User: The target is a MarR family DNA-binding transcriptional regulator from Actinomycetota, possibly just one domain: MDQIEELRYLVLAAQRDGSRRLAEALRPLDVTAAQAEVLTILASASQPLSVKELGAQLVCEPGSPSRLTRTITAAGLAELSTDPADARVTRVTLTPQGRAKASAIAEIERRFHEELRSVLPDSAELDGLIATLRQLAEAGPSGQALARRREAENKPK

The starting design is an 81-residue minibinder: MSLREEYEKLYKIFKKYKDGMDEEEAEDAMIHFDVFEILIDAVEKNPDASEEFEEIVEDMFEKFRKRFLKLVKKVEEREKQ

Structure prediction before any mutation:
């Protein structure tokens, strides 16, 4: 097995096992990983997002922003409204219950990230690994969605 | 009884009956106990936690408690066979 083949399978193995563990930890909260991603994005947003803007930031299920929003709305976690400037635009905001659920998700994810950090190298090597993975991922649509999400979190207002 | 006291009471029951559970039942129960320890700790350590956060943790824990006690009854019935 050469280095590129090994790298490809290591990324796949880490994603498969990590995704399974996170989904298991989210089960007591009655949310899927894709729903948790939506709630997390909405909780971090400084203003209501359109369904299109939300969809542009999704990594877990990038093709399903309308279905995911309708699901969390039906669960009482979000509300939909019409943009006052453009009636064709649907805006999404969290309810107080949705913000509480997002906070619970964040607590679970914090523990999950602490466990990841315990098996990863020190910050300098980790920074280099992240930079390499960004170059690889941002060549495609999922990495570009993550880049948009990172930029939105850093935007003033 | 506080949420922490209810958790600890339930966890003692888990320790008592866990050897009678199959691997999937014990693992799923352990995942739930780990999650609720995290969430209850968050409620306790944040005196400004919203009422909604405390309520959602309490509601989720009560749902788990009901399901878990059904599992314990099932395990007790297996031991009578």
């Amino acid at each position: 097995m050469d280095q590129i083949e090994e790298l490809r399978y290591l990324v796949l193995a880490a994603q498969r096992d990590g995704s399974r563990r996170l989904a298991e930890a989210l089960r007591p909260l009655d949310v899927t990983a894709a729903q948790a991603e939506v709630l997390t994005i909405l909780a971090s947003a400084s203003q209501p997002l359109s369904v299109k803007e939300l969809g542009a930031q999704l990594v877990c299920e990038p093709g399903s922003p309308s279905r995911l929003t309708r699901t969390i709305t039906a669960a009482g976690l979000a509300e939909l409204s019409t943009d006052p400037a453009d009636a064709r635009v649907t805006r999404v905001t969290l309810t107080p219950q949705g913000r509480a659920k997002a906070s619970a998700i964040a607590e679970i994810e914090r523990r999950f990230h602490e466990e990841l950090r315990s098996v990863l190298p020190d910050s300098a090597e980790l920074d280099g690994l992240i930079a390499t993975l960004r170059q690889l991922a941002e060549a495609g649509p999922s990495g570009q969605a993550l880049a948009r999400r990172r930029e939105a979190e850093n935007k003033p207002k | 009884m506080s949420l922490r006291e209810e958790y600890e009471k339930l966890y003692k029951i888990f320790k008592k009956y866990k050897d009678g559970m199959d691997e999937e039942e014990a693992e799923d129960a352990m995942i739930h106990f780990d999650v609720f320890e995290i969430l209850i700790d968050a409620v306790e350590k944040n005196p400004d936690a919203s009422e909604e956060f405390e309520e959602i943790v309490e509601d989720m824990f009560e749902k788990f408690r009901k399901r878990f006690l059904k599992l314990v009854k099932k395990v007790e019935e297996r031991e009578k066979q």

Where does it sit?

Model: Binder helices 2 and 3 lie against two mostly helical stretches of the target, R20 to D30 and P96 to R111. These offer nonpolar A25, P28, L29, A100, A104 and I108 amid charged residues. All structures and binding effects here are inferred by computation, not observed.

Each step is compared with the baseline, the best design so far. Substituted residues are the binder's, and the partners they touch are the target's.

User: D28 forms a salt bridge with R27, V35 touches A25, P28 and I108, and M60 touches L29. How do D28E, V35H and M60F together affect predicted binding?

Model: Very negatively. No reliable pose emerges. Polar histidine may suit the nonpolar patch poorly, but the three effects can't be separated.

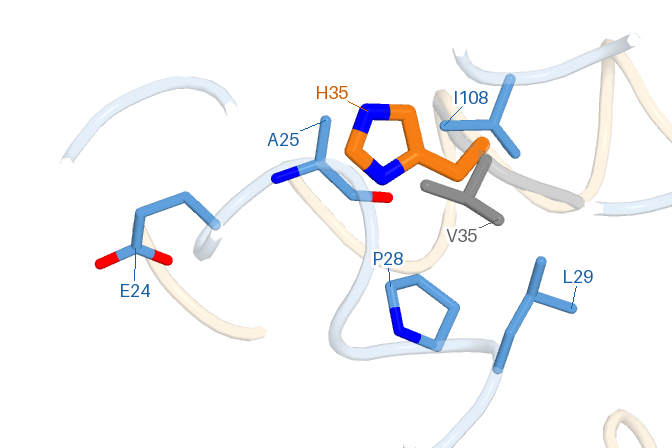
V35H near target E24, A25, P28, L29 and I108, with the old side chain gray, the new orange and target residues blue. In every panel, a dashed line is a polar contact in that particular model; some don't hold up in repeat predictions, and the text doesn't count them.

User: True or false: D28Y alone, at that helix 2 salt bridge, would boost predicted affinity.

Model: False; it falls sharply. Tyrosine finds no lasting partner, and trading a charge pair for a bulky ring probably accounts for the loss.

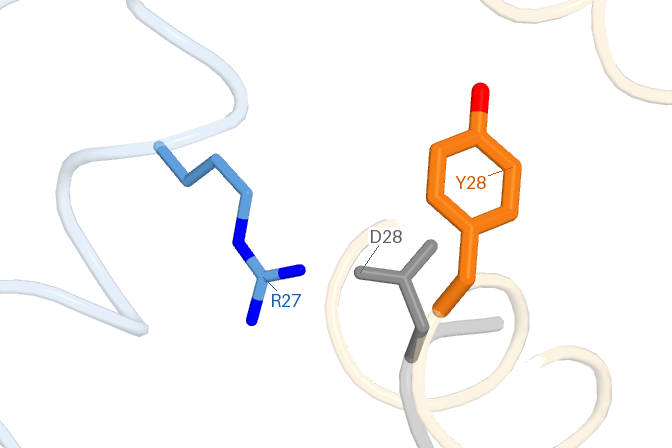
D28Y beside target R27.

User: I56, on helix 3, rests on A100 and K101. Is the I56V variant predicted to bind more strongly?

Model: No, it appears comparable. Valine keeps both partners and adds Q97, so a smaller branched side chain seems sufficient. I56 stays.

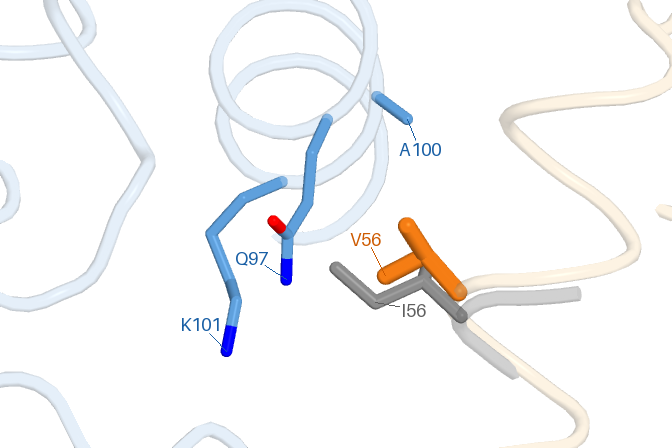
I56V with target Q97, A100 and K101.

User: F36, on helix 2, only grazes P28. Could F36I weaken the interaction?

Model: Unlikely; it is predicted to strengthen it, and F36I enters the baseline. Isoleucine has no persistent target contact. Binder E52 gains Q97 and M60 gains P28, while I38 and L39 lose I108. Removing the ring may let the helices settle differently, though the contacts give no clear explanation.

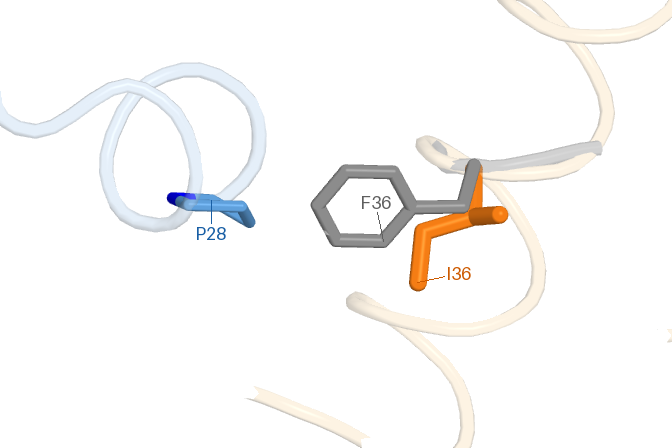
F36I near target P28.

User: D59, on helix 3, has no regular partner. How does D59Q affect modelled binding?

Model: It doesn't, really. Glutamine also stays clear of the target, so this charge seems dispensable. The baseline is unchanged.

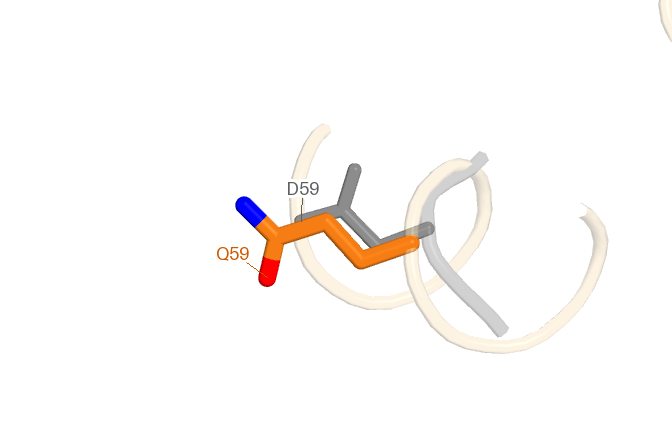
D59Q, with no target residue close enough to draw.

User: L39, on helix 2, lies against A104 and E107. True or false: L39F would raise predicted affinity.

Model: False; it drops steeply. Phenylalanine adds L29 and I108, but binder E37 loses a salt bridge with R111 and M60 loses L29. The ring may be too bulky for this spot, despite touching more.

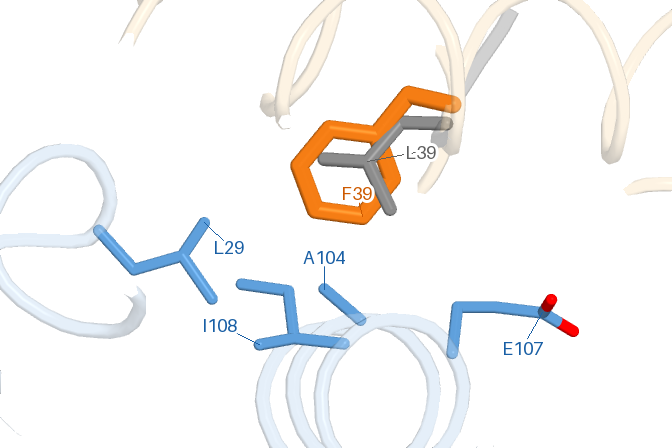
L39F among target L29, A104, E107 and I108.

User: D28 pairs with R27, E52 touches P96 and Q97, and F53 touches S103 and A104. Is a variant with D28A, E52D and F53W predicted to bind more strongly?

Model: No, it appears to bind more weakly. Tryptophan adds E107 and binder H32 gains hydrogen bonds to target E24, but A28 and D52 only brush the target. The lost salt bridge and thinner packing may outweigh the gains, though no substitution is isolated.

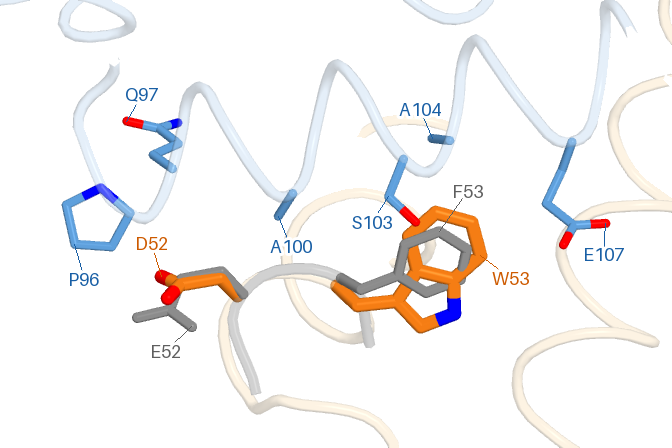
F53W and E52D with target P96, Q97, A100, S103, A104 and E107.

User: On helix 3, M60 touches P28 and L29, while E55 and K63 have no stable partners in the baseline. Could E55Q, M60A and K63R weaken the interaction?

Model: Unlikely; the prediction is stronger binding, and all three join the baseline. R63 hydrogen-bonds to the P28 backbone and lies against D30, although near the like charge of K101. A60 keeps P28, and Q55 has no partner. Binder E24 and D28 gain salt bridges with R20. Alanine may make room while arginine anchors the helix, but the credit belongs to the set.

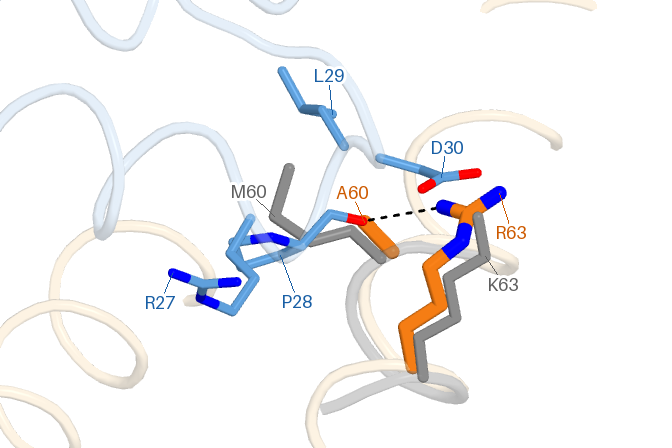
K63R and M60A with target R27, P28, L29 and D30, the old binder laid onto the new pose.

User: D48 sits in a loop, without a target partner. How does D48Y affect predicted binding?

Model: Hardly at all. Tyrosine is probably too distant to contribute, and it isn't kept.

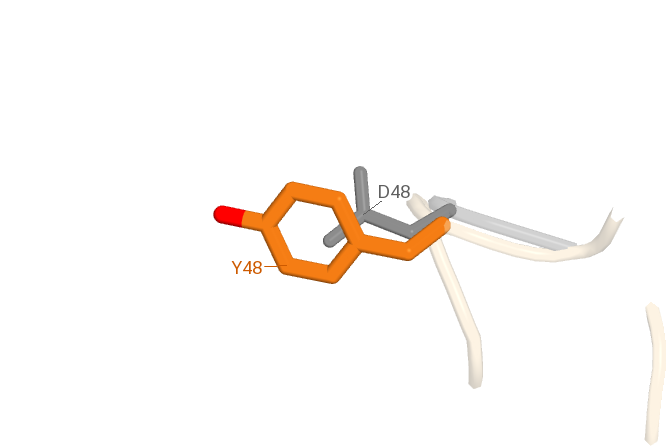
D48Y, with no target residue within drawing range.

User: R67, on helix 3, lies against R27 despite their like charges. True or false: R67K would boost computed affinity.

Model: False; it goes down. Lysine loses that contact, and both binder salt bridges to R20 disappear. Arginine's flat tip can stack on another arginine, which may be why positive charge alone falls short.

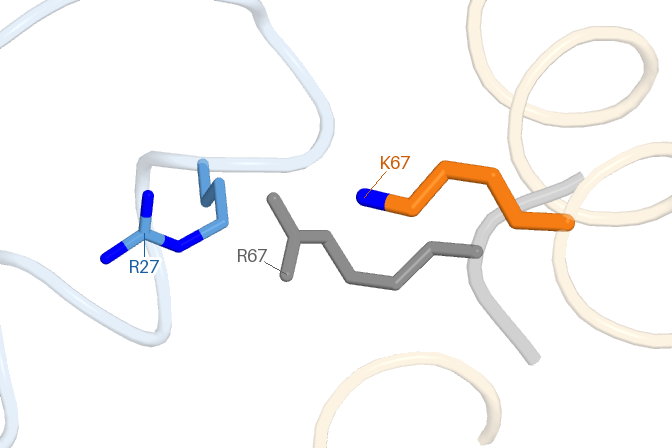
R67K beside target R27.

User: L39 now touches A104 and I108, R63 holds P28 and D30, and R67 meets R27. Is a variant with L39N, R63L and R67E predicted to bind more strongly?

Model: No, it appears far weaker, with no dependable pose. Asparagine brings polarity to a nonpolar patch, and leucine cannot make arginine's hydrogen bond, but any of the three could contribute.

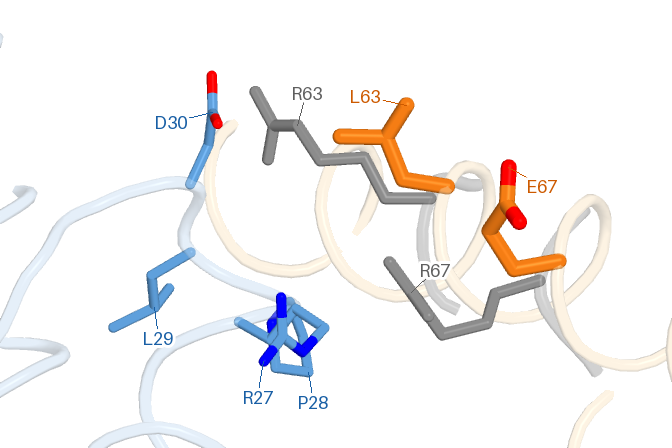
R63L and R67E with target R27, P28, L29 and D30, the variant laid onto the baseline pose.

User: Could L39E alone, facing A104 and I108, weaken the interaction?

Model: Yes, the predicted weakening is large, and again no trustworthy pose forms. Burying a charge against nonpolar side chains is probably costly.

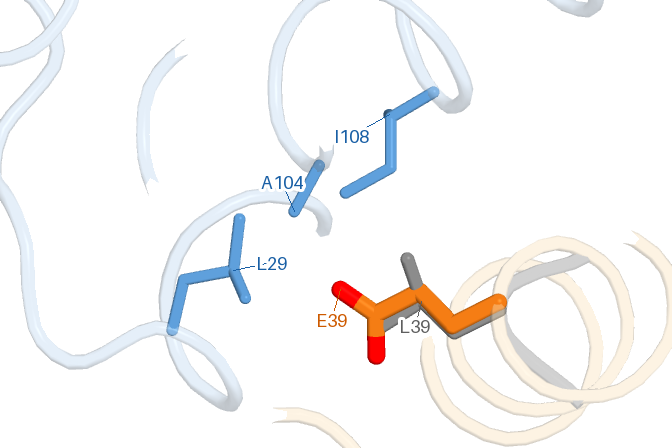
L39E with target L29, A104 and I108, the variant laid onto the baseline pose.

User: D34 on helix 2, D48 in the loop and E58 on helix 3 all lack regular partners. How do D34M, D48Y and E58K affect modelled binding?

Model: They don't, really. Only methionine reaches the target, at R111, and that peripheral contact seems to add little. None is kept.

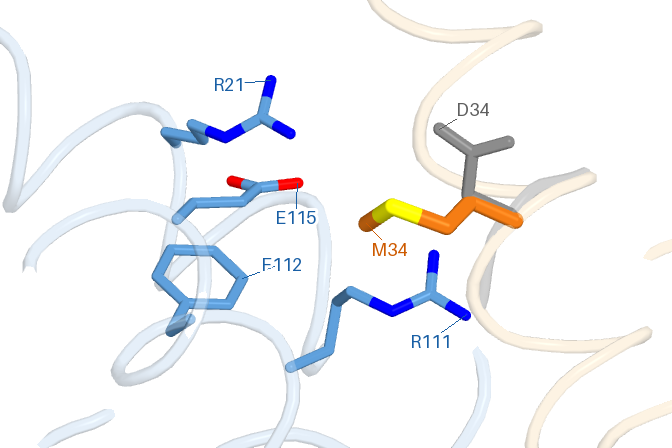
D34M near target R21, R111, F112 and E115.

User: V35, on helix 2, sits on A25 and I108. True or false: V35E would increase predicted affinity.

Model: False; it falls a long way. Glutamate touches the same residues, but neither can compensate for its charge, which likely explains the loss.

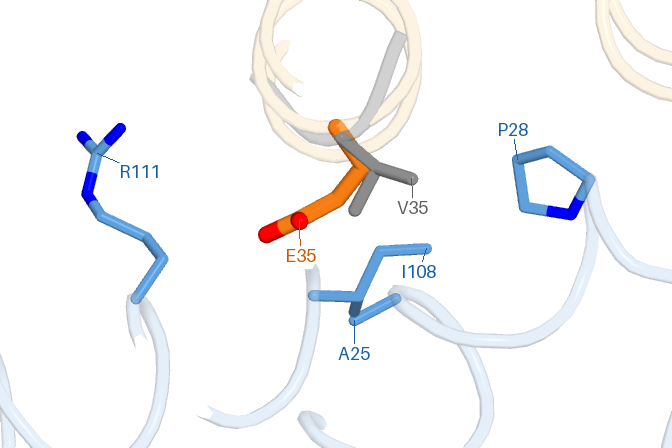
V35E with target A25, P28, I108 and R111.

User: Returning to R67 and its contact with R27, is R67H predicted to bind more strongly?

Model: No, it appears weaker. Histidine holds no contact and may be too short to reach.

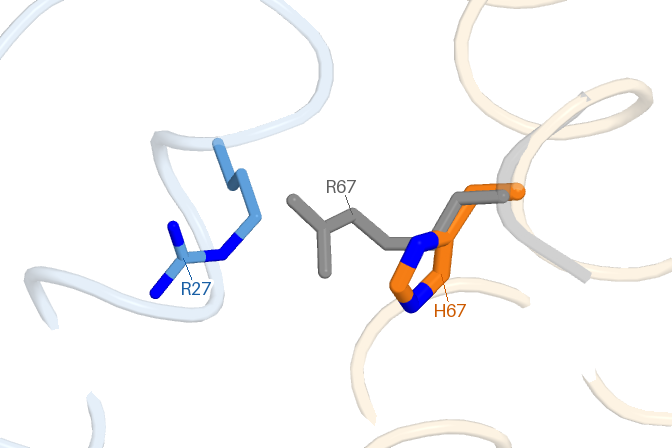
R67H near target R27.

User: E23, on helix 2, and D48 have no partners, while R67 meets R27. Could E23P, D48Y and R67W weaken the interaction?

Model: Unlikely; predicted binding stays similar, and the baseline stands. P23 and Y48 remain free, W67 skims target E24, and binder H32 gains packing there. The R27 contact is therefore not essential. A long, flat side chain may suffice at 67, or the accompanying changes may compensate.

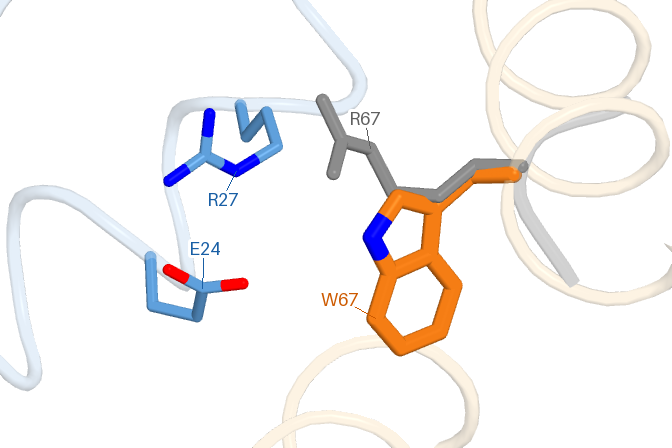
R67W with target E24 and R27.

User: How does L39M, replacing the leucine against A104 and I108, affect predicted binding?

Model: Very negatively. The pose changes, and methionine touches A104 and E107 instead. Given phenylalanine and glutamate too, this position seems to need leucine's shape as well as its nonpolar character.

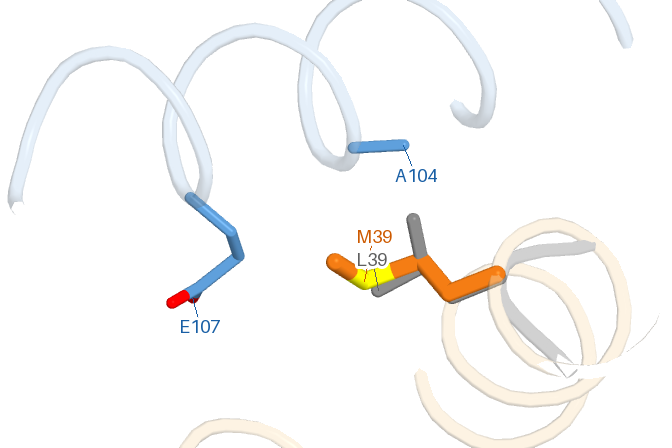
L39M with target A104 and E107, the old binder laid onto the new pose.

User: Which design comes out best?

Model: The one carrying F36I, E55Q, M60A and K63R. Its modelled interface is confident, and it is predicted to bind far better than the start: MSLREEYEKLYKIFKKYKDGMDEEEAEDAMIHFDVIEILIDAVEKNPDASEEFEQIVEDAFERFRKRFLKLVKKVEEREKQ

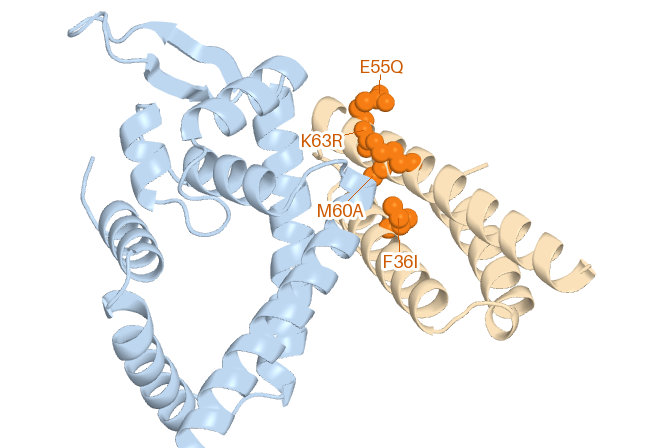
The final complex, with the target pale blue, the binder pale orange and side chains that differ from the start as orange spheres.

User: What does this target want from a binder?

Model: The predictions favor a closely fitted nonpolar center: valine at 35 against A25 and I108, and leucine at 39 against A104 and I108. Binder I31, I38 and F53 extend that packing, and 56 accepts isoleucine or valine. Just off the interface, isoleucine is preferred to phenylalanine at 36.

At the edges, they favor binder acids at 24 and 28 facing R20, H32 hydrogen-bonding to target E24, and arginine at 67. Alanine at 60 and arginine at 63 suit target P28 and D30, though they are only assessed together with E55Q.

The predictions argue against charge at 35 or 39, reshaping L39, tyrosine at 28, and lysine or histidine at 67. Substitutions away from the target, at 48 or 59, make little difference.